Q: The target is an ATP-binding cassette domain-containing protein from Actinomyces, with this sequence: MSSQLRQEPVLRLEEVSRRYGRAQALAPLSLELRAGEVLGLVGPNGAGKSTLMDIMGCTAPPSAGTVTVEGHRVTDLRSARQARRGIGYLPQHSALLTRFTARETLEYAAWLGEVPRDQRRSRAQACLETVSLADRADTPVRKLSGGMAQRLSLATALVRRPRLLLLDEPTVGLDPVERDRFRKLLRSSAQMAVVISSHLIEDIAAVATRLLLLDQGRVRLEAETAALVRSPSTASADLEAAYLEVMGS

The starting minibinder is: MKPEHYVPKSDSDEMIDFLQRKSPDKDKRPLPLPSDTPVEIRQDDNTVVVFSPDPDDPDYYVVQIVPLN

Predicted structure:
């Protein structure tokens, strides 16, 4: 029989929803992500993107439904803690400690990520190289440019070698050259599932393999980006057109 | 809200010492760790690192990075 072993999802959500009192922040949704996929999460402010990201990151429980990370159901604080060891989360407003150097920042992040003590320095160095900050390893965060600080923030999420990487509006405030450099870092991993939220369709067009459009806590569109794009040169325009068609209905 | 981190107490001494040395309050000694009460180590004008006992596992700290407004 052609029953194939399937690559197990890094993340599975089954009928996940979220309420705050009587307000439904997220209607029930189901989703699977596998290594090598990059999910572009788009929608207006208040659409439920951050709520969904918190659930995916196991930093907030759903009100109902099931979250499974690397094949393990997340049912309580202990299982959520275990799942987070494999999750890198770059929130929209990350707070780097300005008195730390870039190297110190990554060693600290490695410690918080439970990287074994004897591996922290080498992991920090490897991540500095990955984000092109090795020549700034001993530079204080306060002296980094905004683009360098953002790449350092990405490195703090990478240092634990996550299987799931969640990026909340990671290119906000970057100029076009810095955005392009940041996007190229995201294309380099076939071993992670990545979620990137952005209100800039150009970011999504450049890196996403799948698109999820949220509005008012509801999924309005879910598709592989290849199904929406006519050619690589028109990708941003094609995705914007799809967005406008769905949101204009 | 912000993610909590859980670190083994037995693997924290070097990083706690580092945080104390970086603190603007480096001339004041923070409360000794391990501790049964939360310990705050200020890192700059806007940020405190808070170590708390983990109520579910006595061998761990819960670590939070907290803005000072």
């Amino acid at each position: 029989m052609s029953s194939q072993l399937r690559q197990e999802p890094v993340l599975r959500l089954e009928e996940v929803s979220r309420r705050y009192g009587r307000a439904q922040a997220l209607a029930p949704l189901s989703l699977e992500l596998r290594a090598g996929e990059v999910l572009g999460l788009v929608g207006p402010n208040g659409a439920g993107k951050s709520t969904l990201m918190d659930i995916m990151g196991c930093t907030a429980p759903p009100s109902a439904g099931t979250v499974t990370v690397e094949g393990h159901r997340v049912t309580d604080l202990r299982s959520a803690r275990q799942a987070r060891r494999g999750i890198g989360y770059l929130p929209q407003h990350s707070a780097l400690l300005t008195r730390f150097t870039a190297r110190e920042t990554l060693e600290y992040a490695a410690w918080l990520g439970e990287v074994p003590r004897d591996q922290r320095r080498s992991r920090a160095q490897a991540c500095l190289e990955t984000v092109s900050l090795a020549d700034r390893a001993d530079t204080p965060v306060r002296k980094l440019s905004g683009g360098m600080a953002q790449r350092l923030s990405l490195a703090t999420a990478l240092v634990r070698r996550p299987r799931l990487l969640l990026l909340d509006e990671p290119t906000v405030g970057l100029d076009p050259v810095e955005r392009d450099r940041f996007r190229k870092l995201l294309r380099s991993s076939a071993q992670m599932a990545v979620v990137i939220s952005s209100h800039l369709i150009e970011d999504i067009a450049a890196v996403a393999t799948r698109l999820l459009l949220l509005d008012q806590g509801r999924v309005r569109l879910e598709a592989e980006t290849a199904a929406l794009v006519r050619s690589p040169s028109t990708a941003s325009a094609d995705l914007e057109a799809a967005y406008l068609e769905v949101m204009g209905s | 809200m912000k993610p909590e981190h859980y670190v083994p107490k037995s693997d924290s001494d070097e990083m706690i010492d580092f945080l104390q040395r970086k603190s603007p309050d480096k001339d004041k000694r923070p409360l000794p760790l391990p501790s049964d009460t939360p310990v705050e180590i200020r890192q700059d004008d806007n940020t405190v690192v808070v170590f708390s006992p983990d109520p579910d596992d006595p061998d761990y700290y819960v670590v939070q990075i907290v803005p000072l407004n």

A: All structures and outcomes here are computed, and none has been checked by experiment.

Q: The first mutant combines H5V, V7F and K22F. On the binder's first strand, H5 touches target L112, and V7 touches W111 and L112. K22, in the helix, lies against target F100, hydrogen-bonds to the R99 backbone and forms a salt bridge with E104. What happens?

A: Computed binding drops sharply, and the starting design remains the parent sequence. The mutant cannot be placed reliably on the target, so its contacts are unknown. Crowding at position 7 or the loss of lysine's polar contacts could contribute, but the edits cannot be separated.

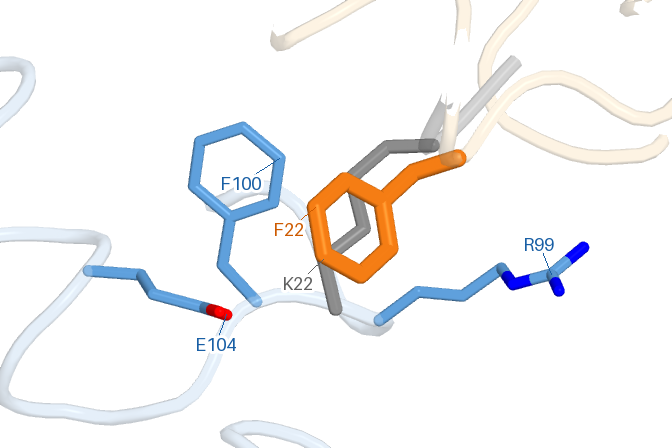
K22F beside target R99, F100 and E104, with the old side chain gray, the new one orange and target residues blue. The close-ups each come from a single predicted structure, whose polar contacts are dashed; the text goes by what most predictions agree on, which may be fewer bonds.

Q: What about Q43M? Binder Q43, on the second strand, rests against target L97.

A: It is predicted to be neutral and is not kept. Methionine reaches target F100 as well as L97, and binder M1 meets target Y89, but binder D44 loses its hydrogen bond to target T98. The gains and the loss may cancel.

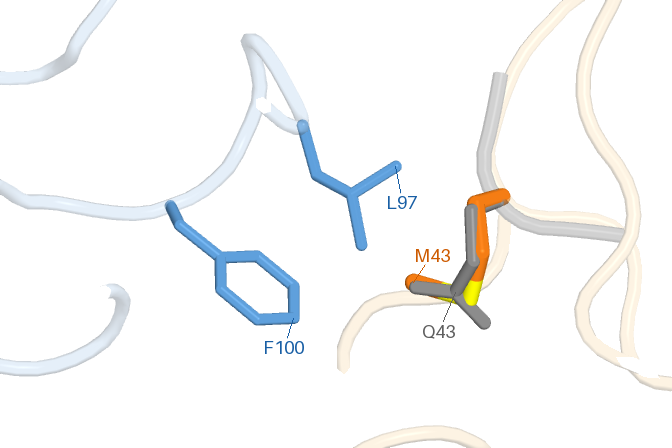
Q43M with target L97 and F100.

Q: Binder S12 sits in the helix, against target W111. How does S12A fare?

A: The edit is expected to hurt, so the parent sequence stands. Alanine makes no lasting contact with the target, and binder I65 loses touch with target Y108. Serine's small hydroxyl group apparently helps seat the helix against the tryptophan.

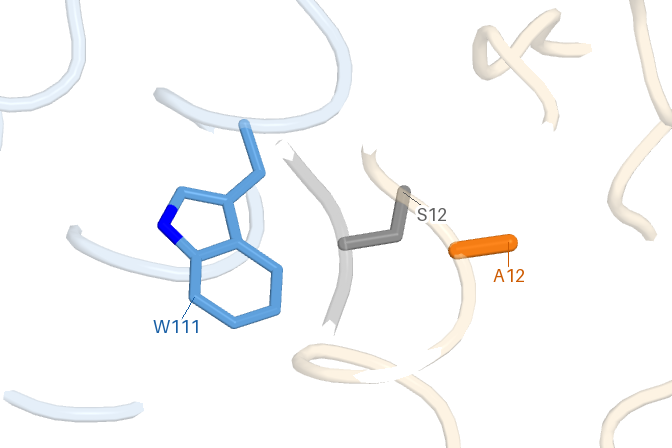
S12A next to target W111.

Q: Binder F51, on the third strand, also contacts target W111. What does F51D do?

A: It is predicted to be strongly deleterious and is dropped. No dependable model of the complex emerges. Aspartate probably fails here because it replaces a broad nonpolar ring with a charge that is costly to bury, which could also unsettle the binder's fold.

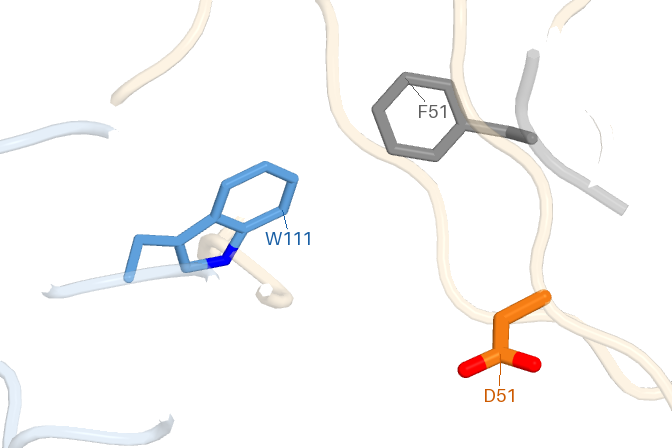
F51D near target W111, with the mutant laid onto the parent's pose.

Q: Next come D11T, E14M and V63E. The binder's loop residue D11 forms a salt bridge with target R120 and uses its backbone to hydrogen-bond to W111. Helix residue E14 pairs with target R117, and V63, on the fourth strand, touches target L112.

A: This mutant is far inferior by the score and is discarded. Its position on the target is uncertain. The edits remove the acidic partners of the arginines and put a charge where valine met leucine, and any of these could be responsible.

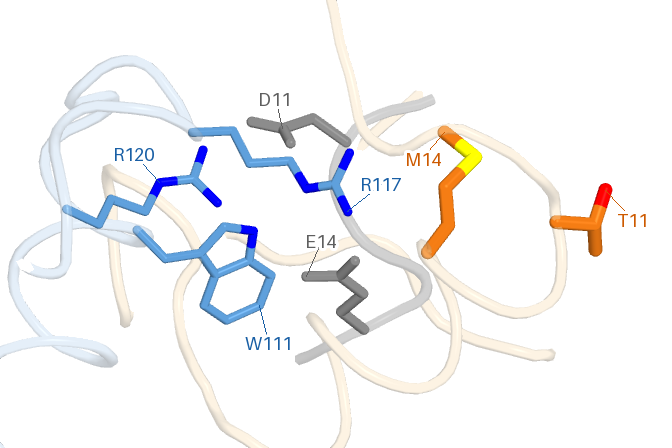
D11T and E14M with target W111, R117 and R120, the mutant laid onto the parent's pose.

Q: And E4Y? Binder E4, in the opening loop, only grazes target R84.

A: Computed binding is essentially unchanged, and the edit is left out. Tyrosine finds no stable partner, although binder P8 now touches target E114. Position 4 seems too peripheral to matter much.

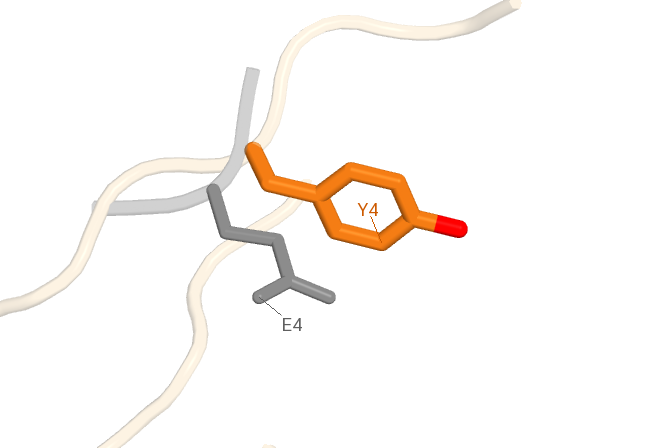
E4Y, with no target residue close enough to be drawn.

Q: What about P3I, H5Y and P67R together? Binder P3, in the opening loop, touches target T59, and H5 touches target L112. P67, on the fourth strand, has no regular partner.

A: The combination is predicted to improve binding and becomes the parent sequence. I3 lies against target Y89, Y5 keeps the L112 contact, and R67 brushes target S94, A95 and L96. Binder I65 leaves target Y108. The larger side chains may cover more of the target, though none can be credited individually.

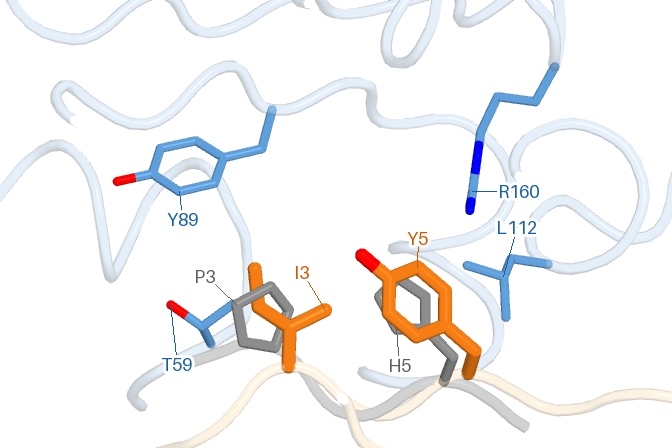
H5Y and P3I with target T59, Y89, L112 and R160.

Q: The next mutant has Y6E, Q43R and D56E. Binder Y6, on the first strand, leans on target R81, Q43 touches target L97, and loop residue D56 makes slight contact with R81.

A: It is predicted to impair binding severely and is not adopted. Yet E6 stays against R81 and forms salt bridges with target R81 and R84, while R43 touches target L97 and F100. E56 meets target L77 and R81, and its backbone hydrogen-bonds to R78. These contacts do not explain the drop, though losing the ring at 6 or placing a charge near nonpolar residues at 43 might.

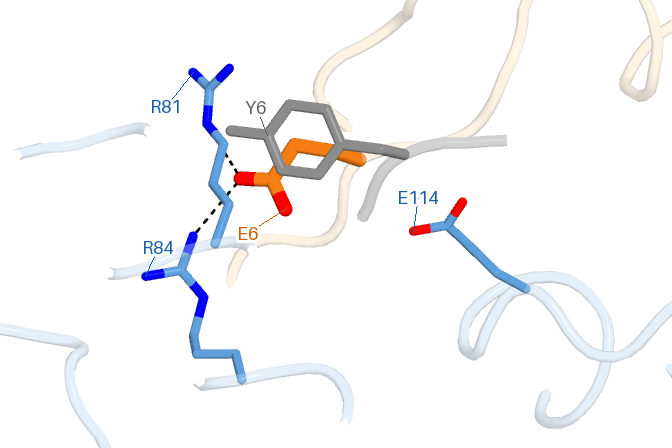
Y6E with target R81, R84 and E114.

Q: How does D11M do? In the parent sequence, D11 rests against target R117, besides its salt bridge to R120 and its backbone hydrogen bond to W111.

A: Computed binding goes down, so aspartate stays. Methionine touches target E114 and P116, and its backbone hydrogen-bonds to R120, but the salt bridge is gone. Nonpolar contact seems a poor substitute for an acid among these arginines, which also fits the earlier mutant containing D11T.

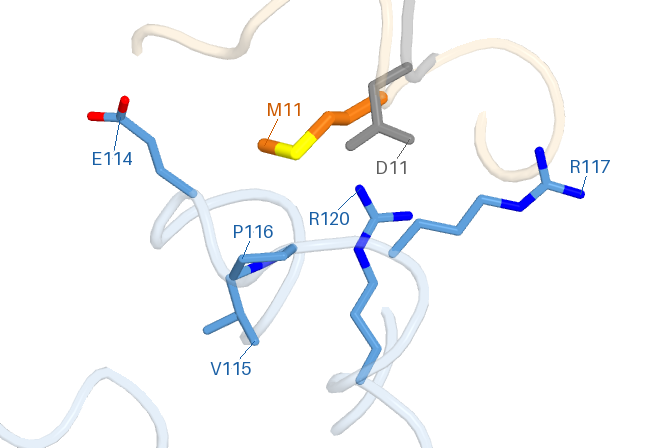
D11M with target E114, V115, P116, R117 and R120.

Q: Binder K26 sits in a loop, with its positive charge close to target R99. What is the effect of K26A?

A: It is predicted to be beneficial and joins the parent sequence. Alanine itself makes no persistent contact, so relief of charge repulsion is the likely reason. Elsewhere, binder Y6 gains a hydrogen bond to target R84 and binder V7 touches target L112, while binder D44 loses its bond to the target's T98 backbone.

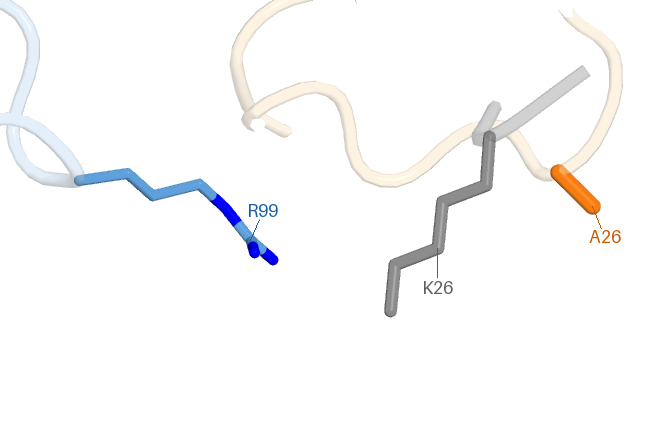
K26A near target R99.

Q: What about Y5H with P24A? Binder Y5 lies against target L112, and P24, in a loop, just skims target R99.

A: The pair is expected to hurt and is set aside. H5 still touches L112 and A24 still skims R99, but binder Y6 loses its hydrogen bond to target R84. The smaller ring may cover the leucine less well, or removing proline may loosen the loop.

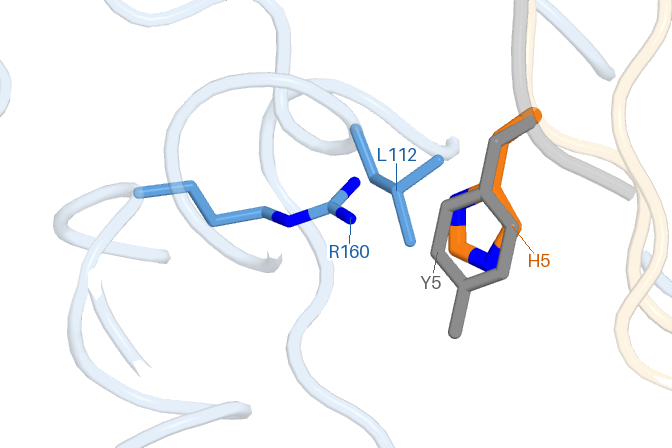
Y5H, from the mutant with P24A, beside target L112 and R160.

Q: And Y5H paired with V39F? Y5 contacts target L112 as before, while binder V39, on the second strand, does not engage the target.

A: This mutant is inferior by the score, leaving the parent sequence unchanged. H5 keeps its L112 contact, and F39 finds no partner. Both mutants that restore histidine lose ground, suggesting that tyrosine suits position 5 better, although each carries another edit that could matter.

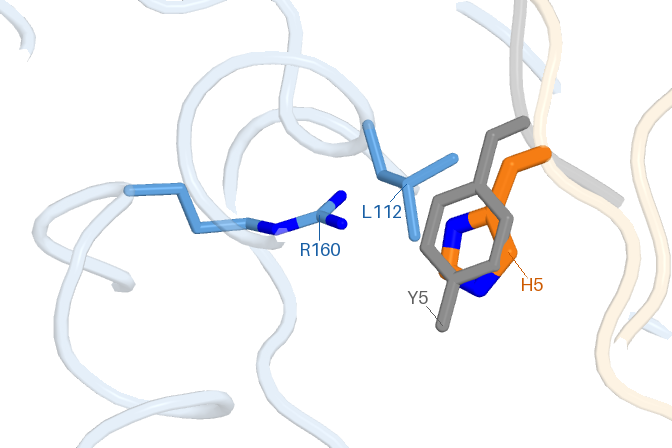
Y5H, from the mutant with V39F, beside target L112 and R160.

Q: Next are L19K and F51Y. Binder L19, in the helix, sits against target F100 and Y108, and F51 against target W111.

A: Computed binding falls steeply, and neither edit is kept. K19 still touches F100 and Y108, while Y51 stays on W111 and adds a hydrogen bond to Y108. Binder Y6 and K22 lose their hydrogen bonds to target R84 and R99, respectively. Burying a lysine among aromatic rings is a plausible cost, but the hydroxyl at 51 may also fit poorly.

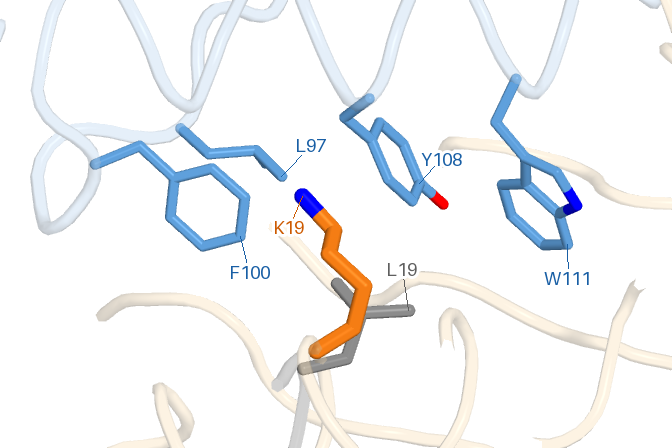
L19K with target L97, F100, Y108 and W111.

Q: What happens with F18L, T47V and V62I? Binder F18, in the helix, touches target F100 and E104. T47, on the third strand, touches target L97, and V62, on the fourth, has no consistent partner.

A: The set is predicted to be neutral and is not carried forward. L18 and V47 keep the same partners, and I62 stays out of contact. Binder D44 regains its bond to the target's T98 backbone, while binder Y6 and D54 lose their polar links to target R84 and R81. These conservative swaps seem tolerated, at least together.

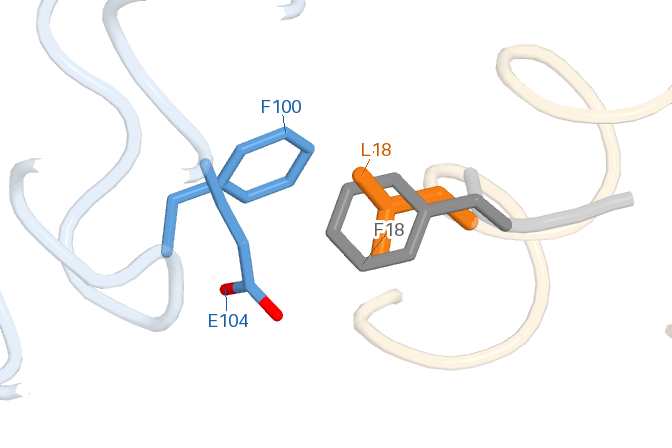
F18L with target F100 and E104.

Q: How about L19F, Q43L and D56P? Binder L19 contacts target F100 and Y108, Q43 contacts target L97, and D56 lightly touches target R81.

A: The mutant is predicted to impair binding, so the parent sequence holds. F19 adds target W111 to its partners, L43 remains on L97, and P56 grazes target R78. The contacts offer no clear explanation. Phenylalanine might crowd the aromatic patch, or proline might strain its loop.

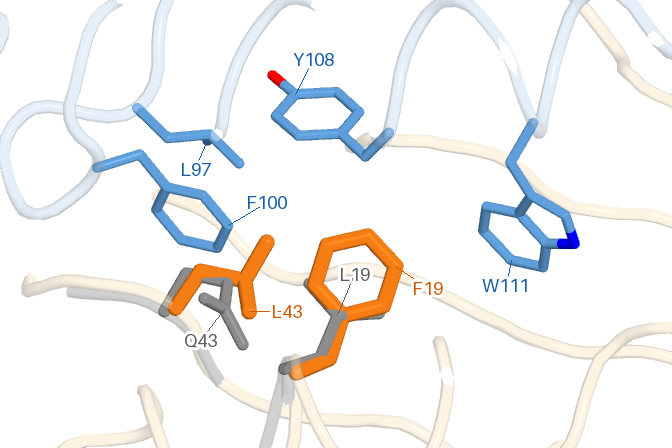
L19F and Q43L with target L97, F100, Y108 and W111.

Q: Consider Y6W with K22M. Binder Y6 leans on target R81 and hydrogen-bonds to R84. K22 touches target F100, bonds to the R99 backbone and pairs with E104.

A: Computed binding stays about level, and the edits are not retained. W6 keeps the R81 contact, M22 lies along R99 and F100, and binder S12 gains a hydrogen bond to target W111. The polar contacts at 6 and 22 disappear, so they seem dispensable when other contacts compensate.

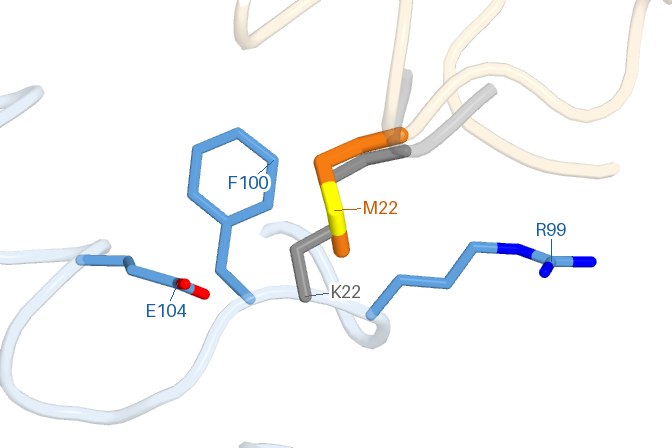
K22M with target R99, F100 and E104.

Q: What about Y6F with V49L? Y6 again contacts target R81 and R84, while binder V49, on the third strand, only just reaches target L97 and Y108.

A: The pair is expected to help and becomes the parent sequence. F6 stays against R81 without the R84 bond, and L49 settles against Y108. Binder S12 hydrogen-bonds to target W111, and binder D11 trades its bond to W111 for bonds to target R117 and R120. Binder I3 and V7 lose contact with target Y89 and L112, respectively. Leucine may fill a gap beside Y108, but neither edit is tested alone.

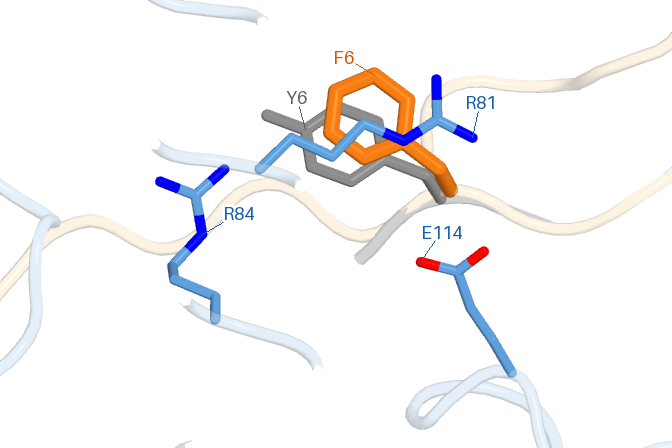
Y6F with target R81, R84 and E114.

Q: Which design is best overall?

A: That last mutant, which carries P3I, H5Y, Y6F, K26A, V49L and P67R. It is far superior to the start by the score, and its interface is predicted with confidence. Its sequence is: MKIEYFVPKSDSDEMIDFLQRKSPDADKRPLPLPSDTPVEIRQDDNTVLVFSPDPDDPDYYVVQIVRLN

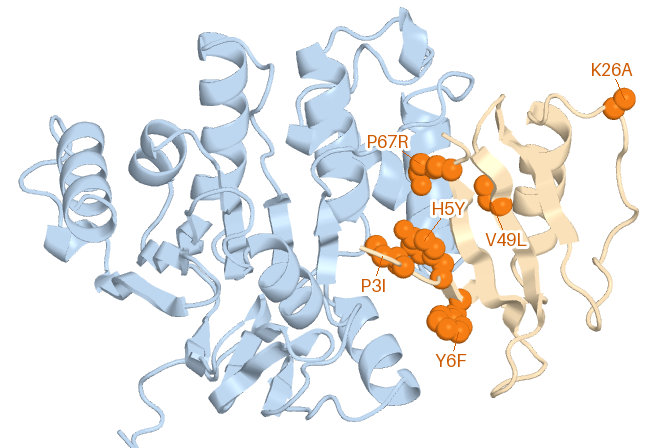
The final complex, with the target pale blue, the binder pale orange and the side chains that differ from the start as orange spheres.

Q: What does this target want from a binder?

A: The predictions favor nonpolar coverage of target F100, Y108, W111 and L112. Binder V7, M15, F18, L19, L49 and F51 supply it, together with a ring at 5, where tyrosine appears preferable to histidine. Small, polar S12 suits the spot beside W111.

Around that patch, they favor an acid at binder position 11, facing target R120. The best design also keeps binder E14 and D54 paired with target R117 and R81, an aromatic ring at 6 against R81, and R67 bonded to the backbone of target A95. Binder positions 4, 18, 22, 43 and 47 accept some substitutions with little computed change.

They disfavor a charge at binder position 51, probably also at 19 and 63, and a lysine at 26 near target R99. Extra salt bridges or nonpolar contacts do not by themselves ensure better predicted binding.